Designing a minibinder against TolA

The starting design is a 92-residue minibinder with three helices. Its target is the cell envelope biogenesis protein TolA from Methylobacteriaceae, possibly just one domain of it.

Target sequence: MIHQREMATRQTRTRRPAAELAEKTDPQLKVFGMSVGFYDTVVAAPSQAAALRAWGTRQNLFKDGTARLVTEEKATKAALTQPGVVLRRPIGTKKPFGLDAGVPQIPDLPRSKPAAKKAPPKPVYRKALDRAEAELSRLESRRRSEQVNFDTRRRKLEAEEAEATSHFEEAQTRARERVEHTRRAYLEAGGKLET

Starting design: MTEKELYEKLLLAFDAAFQRFHKEAYEAEIKGLASPEVNEEFLEQLEEEMDEIAERLYEENPEAGADEEDFEQYAEKFKKNYLKELRLLIIN

The binder's first and third helices lie against target residues V36 to Y39, W55 to R58 and the loop from V103 to P110. Its second helix faces target arginines R131, R138 and R142. Every structure and outcome here is a computed prediction, not a laboratory measurement. All mutations are in the binder, and each candidate is built on and compared with the best design so far.

Candidate 1. Problem: Do F18Y and E44F improve binding, or are they a liability? Solution: Neither; the prediction is neutral, and they are not kept. Binder position 18 loses its packing on target V36, and position 44 loses its salt bridge to target R142. The pose shifts, bringing binder L88 against target L61. Either the lost contacts matter little or the new fit compensates.

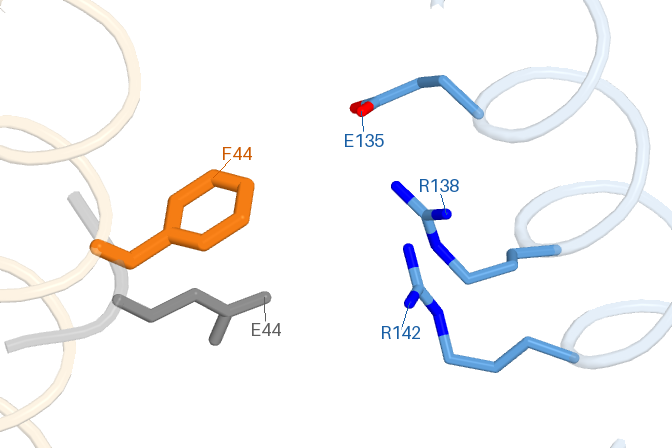
E44F near target E135, R138 and R142, with the old side chain gray, the new one orange and target residues blue. Dashes in these pictures mark polar contacts in a single prediction; the text goes by what most predictions agree on, which may be fewer bonds.

Candidate 2. Problem: Do L11Y and L12I leave the binder binding better or worse? Solution: Predicted binding is about equal, so both are dropped. Binder L11 rests on target F38 and I106, whereas tyrosine, in a shifted pose, hydrogen-bonds to target Y39 and packs on V103 and P104. Isoleucine at 12 keeps target V103 but loses P104. One set of largely hydrophobic contacts seems to substitute for another.

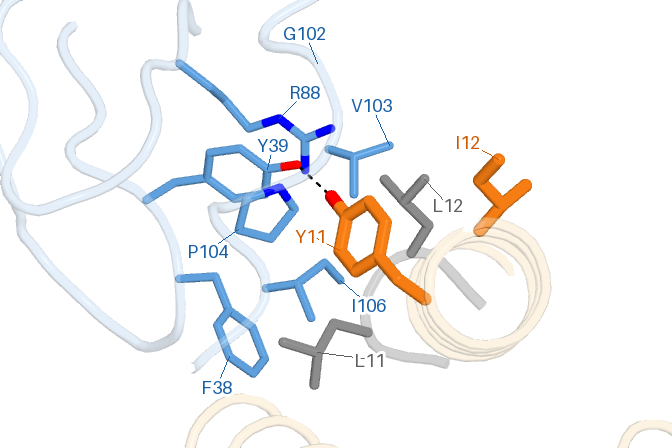
L11Y and L12I among target F38, Y39, V103, P104 and I106.

Candidate 3. Problem: Does the variant with H22Q and E55D hold the target more tightly? Solution: Seemingly not; its modelled grip stays similar, and it is set aside. Like histidine, glutamine at 22 hydrogen-bonds to the target backbone at W55 and G56, suggesting that either polar side chain serves. As the pose shifts, binder D55 adds a salt bridge to target R131, while binder E48 loses one to target R142.

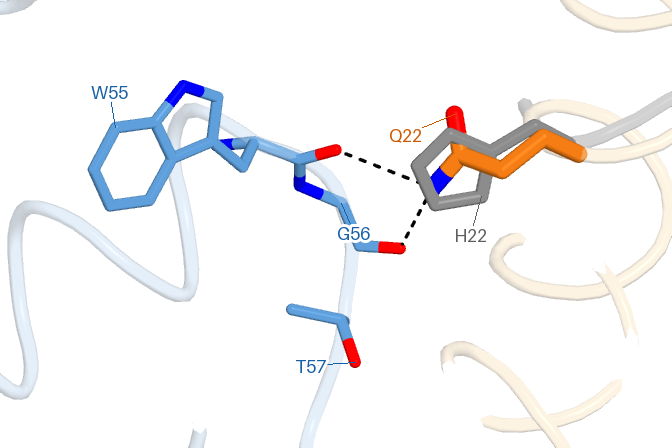
H22Q beside target W55, G56 and T57.

Candidate 4. Problem: Could you tell me whether F18W and L89A improve affinity? Solution: No, predicted affinity drops, and both are discarded. Tryptophan at 18 still packs on target V36. Alanine at 89 keeps the backbone hydrogen bond to target T57 but loses leucine's packing there. That loss may be the cost, although the bulkier tryptophan could also contribute as the pose shifts.

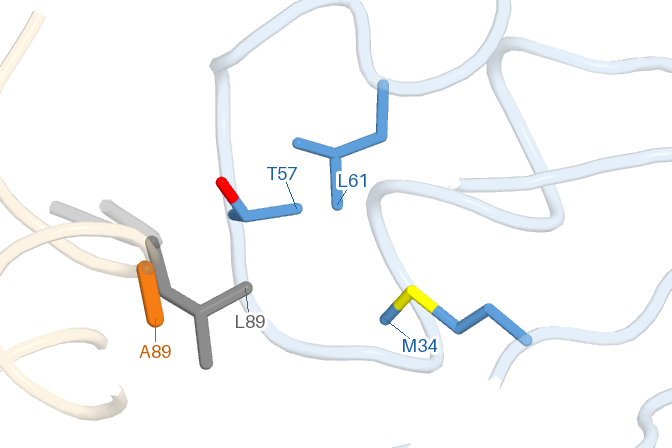
L89A near target M34, T57 and L61.

Candidate 5. Problem: Suppose someone swaps in E24Q and Q73K. Is that an upgrade for binding? Solution: Yes, a predicted upgrade, and this becomes the best design so far. Neither position touches the target steadily, before or after. Binder Y74, next to the new lysine, gains packing and a backbone hydrogen bond at target D108. Any benefit appears indirect, and the contacts do not reveal which mutation supplies it.

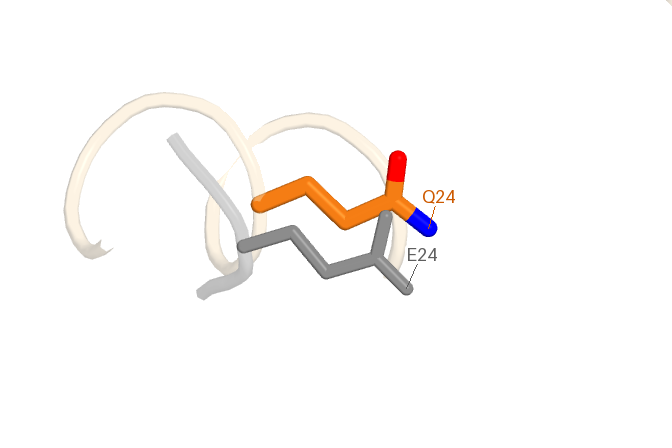
E24Q, with no target residue close enough to draw.

Candidate 6. Problem: Do Y7K and E59A help binding or hinder it? Solution: They are a large predicted liability and are dropped. Binder Y7 packs on target L109 and P110, whereas lysine only grazes I106. Alanine at 59 gives up contact with target Y125. The pose moves, and binder Y74 lets go of target D108. A charged, flexible lysine is plausibly a poor replacement for a ring against this hydrophobic loop, though the pair does not isolate it.

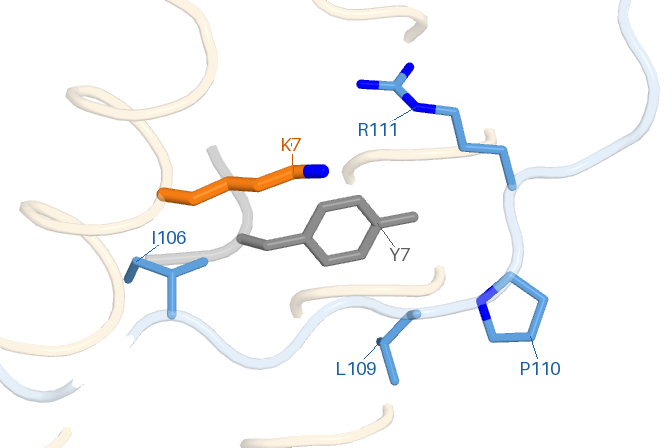
Y7K beside target I106, L109, P110 and R111.

Candidate 7. Problem: Is binding better or worse with L11D and E48K? Solution: Far worse in the prediction, so neither is kept. Binder L11 packs on target F38 and P104, and binder E48 pairs with target R142, but the variant finds no reliable placement at all. Aspartate would put a charge into a hydrophobic patch, and lysine would face an arginine of like charge. Either could be responsible.

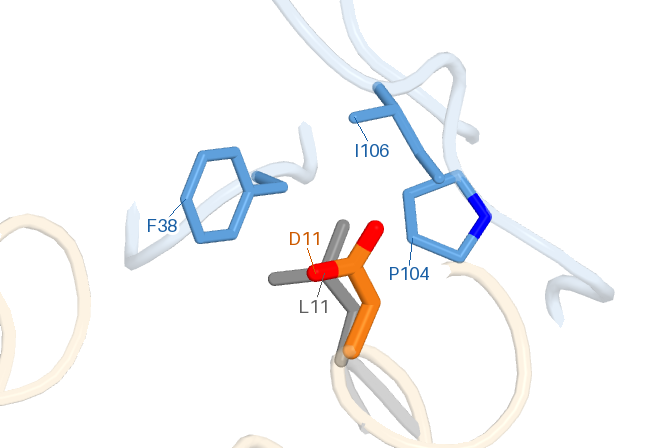
L11D, laid onto the earlier design's pose, near target F38, P104 and I106.

Candidate 8. Problem: Do E29Q and K77Y tighten the hold on the target? Solution: Seemingly yes; the modelled grip tightens, making this the best design so far. Binder K77 has no steady partner, but tyrosine packs on target F38, P107 and L109. Glutamine at 29 gives up the salt bridge to target R58. Binder Y7 moves from target L109 and P110 to I106, and binder E3 pairs with target R111. The likeliest source of the gain is the new ring bridging two hydrophobic stretches, although it is not tested alone.

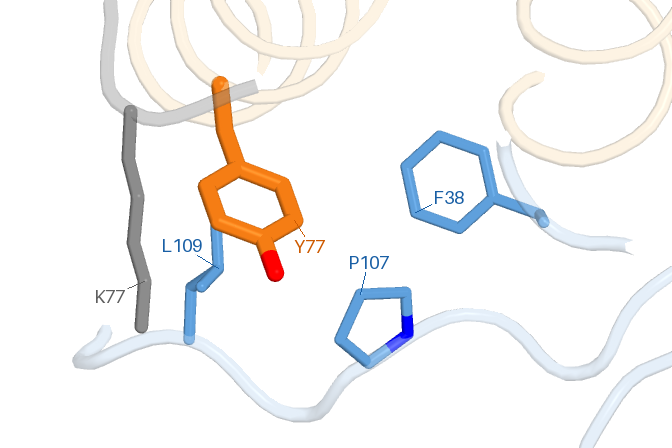
K77Y with target F38, P107 and L109.

Candidate 9. Problem: Would E59A and N81I raise the affinity? Solution: No, computed affinity is steady, and they are left out. Isoleucine at 81 packs on target F38 as asparagine does, with no evident reward for being more hydrophobic. Alanine at 59 loses only a faint touch on target Y125. Its harmlessness here points toward Y7K as the trouble in candidate 6, though the surrounding design has changed.

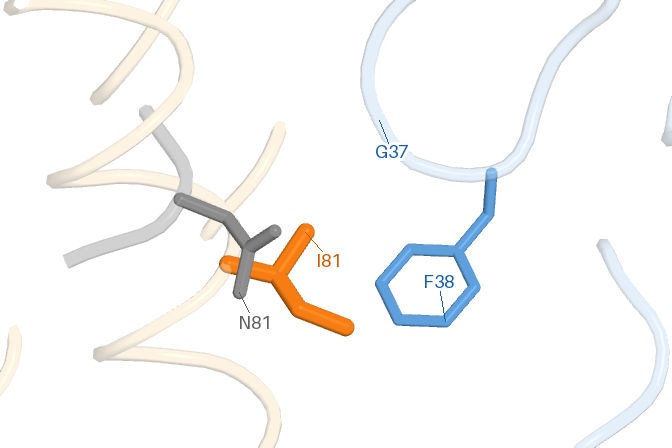
N81I beside target G37 and F38.

Candidate 10. Problem: Suppose D51N and Y58E go in. Is binding upgraded? Solution: No, the prediction is more of a wash, and neither stays. Binder position 51 loses its packing on target R131, while position 58, previously without a steady partner, forms a salt bridge to target K127. Such exposed charge pairs often earn little because water competes for both partners.

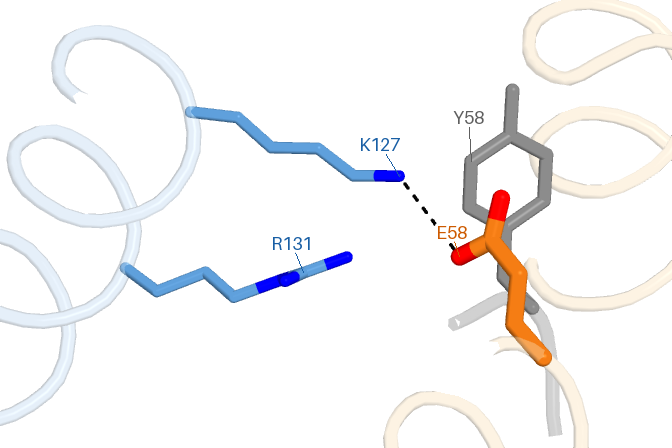
Y58E near target K127 and R131.

Candidate 11. Problem: Are D51N and D67P an improvement or a liability for binding? Solution: Neither; they are predicted to be neutral and are not adopted. This time asparagine at 51 keeps the packing on target R131. Proline at 67, in a binder loop, only brushes target S112, as aspartate does. Two neutral results with D51N suggest that position 51 needs no charge.

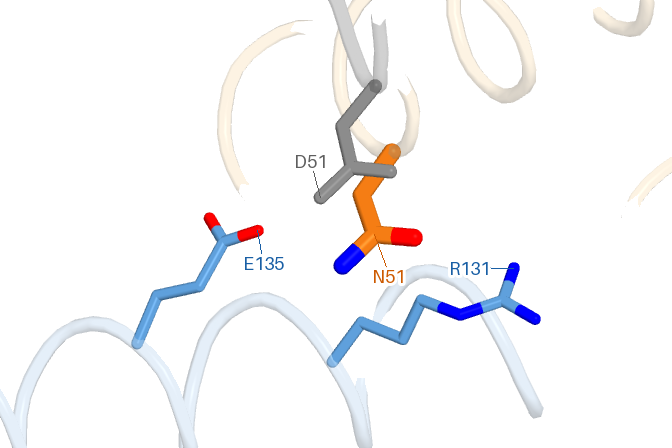
D51N near target R131 and E135.

Candidate 12. Problem: With Y74P and K79R, does the binder bind the target more strongly or more weakly than the best design so far? Solution: More weakly, by the prediction, and both are discarded. Binder Y74 packs on target I106 and L109 and hydrogen-bonds to the target backbone at P107 and L109. Proline retains only the L109 packing and may also distort the third helix. Position 79 has no steady target contact with either residue, so Y74P is the likelier cause.

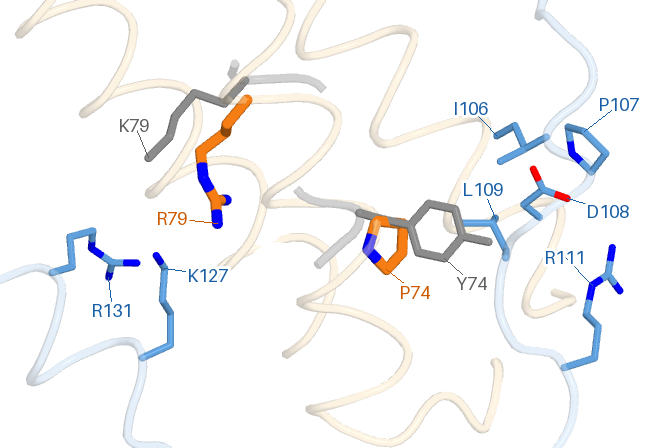
Y74P and K79R, with target I106 to L109, R111, K127 and R131.

Candidate 13. Problem: Does the variant with E59V and K73V grip more tightly? Solution: Seemingly not; the modelled grip is similar, so it is set aside. Binder position 59 stays at the fringe, near target Y125. Valine at 73 packs on target L109, which lysine merely skims. The lysine introduced in candidate 5 therefore appears replaceable.

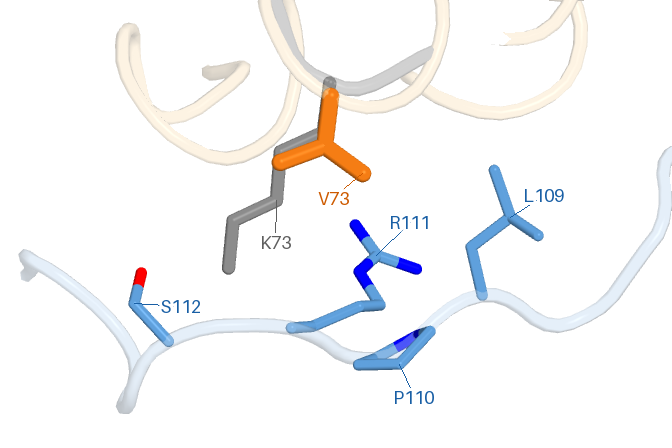
K73V beside target L109, P110, R111 and S112.

Candidate 14. Problem: Could you tell me whether E8M and Y74V improve affinity? Solution: No, expected affinity falls, and neither is kept. Methionine at 8 holds target V103 but loses I106. Valine at 74 packs on target L109 and P110, without tyrosine's backbone hydrogen bonds or its I106 contact. Binder Y7 and L11 lose target I106 too. Together with candidate 12, this suggests that tyrosine's reach and hydroxyl matter, beyond any strain from proline.

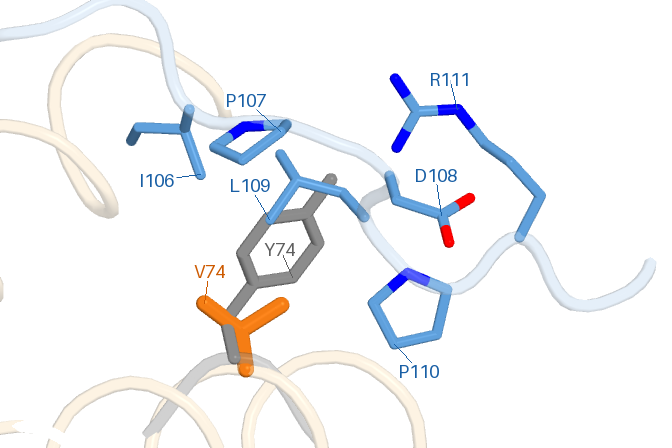
Y74V along the target loop from I106 to R111.

Candidate 15. Problem: Suppose someone swaps in F18I and E85R. Is that an upgrade? Solution: No, a predicted downgrade, and both are dropped. Isoleucine at 18 loses the packing on target V36, while arginine at 85 keeps its own V36 contact and adds target G37. Position 18 also loses V36 in candidate 1 without a net penalty, so that alone is a weak explanation. The charge reversal may matter, but the contacts do not settle it.

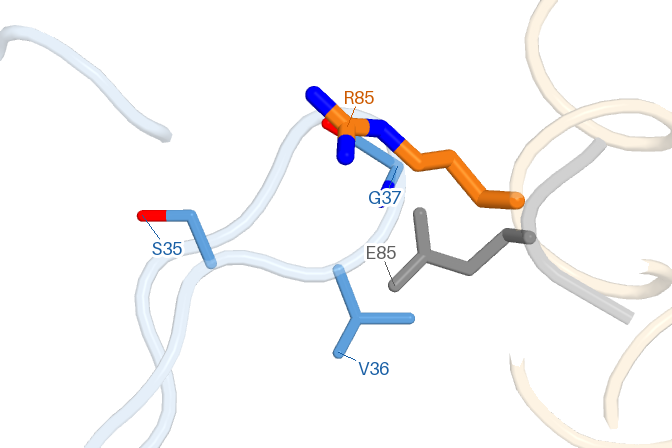
E85R beside target S35, V36 and G37.

The best design overall is candidate 8, which carries E24Q, E29Q, Q73K and K77Y. It is predicted to bind far better than the start, with a confidently modelled interface.

Final design: MTEKELYEKLLLAFDAAFQRFHKQAYEAQIKGLASPEVNEEFLEQLEEEMDEIAERLYEENPEAGADEEDFEKYAEYFKKNYLKELRLLIIN

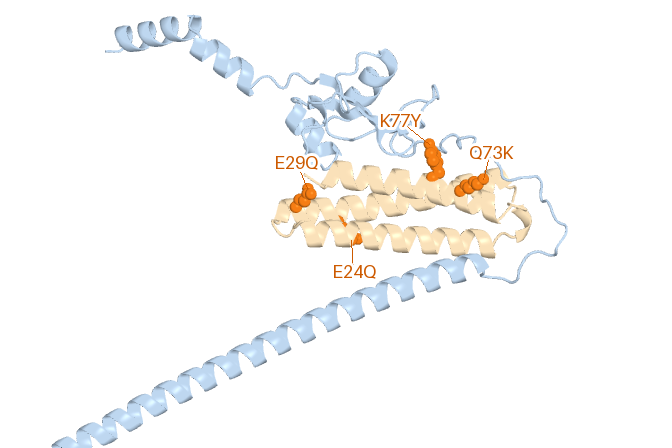
The final complex, with the target pale blue, the binder pale orange and side chains that differ from the start as orange spheres.

The predictions favor hydrophobic and aromatic coverage of target F38 and the V103 to L109 loop, supplied by binder Y7, L11, Y74, Y77 and F78. Position 74 does best with tyrosine, which also hydrogen-bonds to the loop's backbone. Position 77 appears to suit an aromatic ring, and position 11 accepts leucine or tyrosine. Near target W55 to T57, the models support a hydrogen-bonding side chain at binder 22 and leucine at 89.

Binder E3, D15, E68 and D70 pair with target arginines, although extra salt bridges from the second helix bring no net predicted gain. Binder positions 51, 59, 67, 73 and 81 look tolerant. Since every mutation comes with a partner, the cautions are inferences: the predictions argue against charges at 7 and 11, small residues at 74 and, less clearly, trimming L89 or reversing the charge at 48 or 85.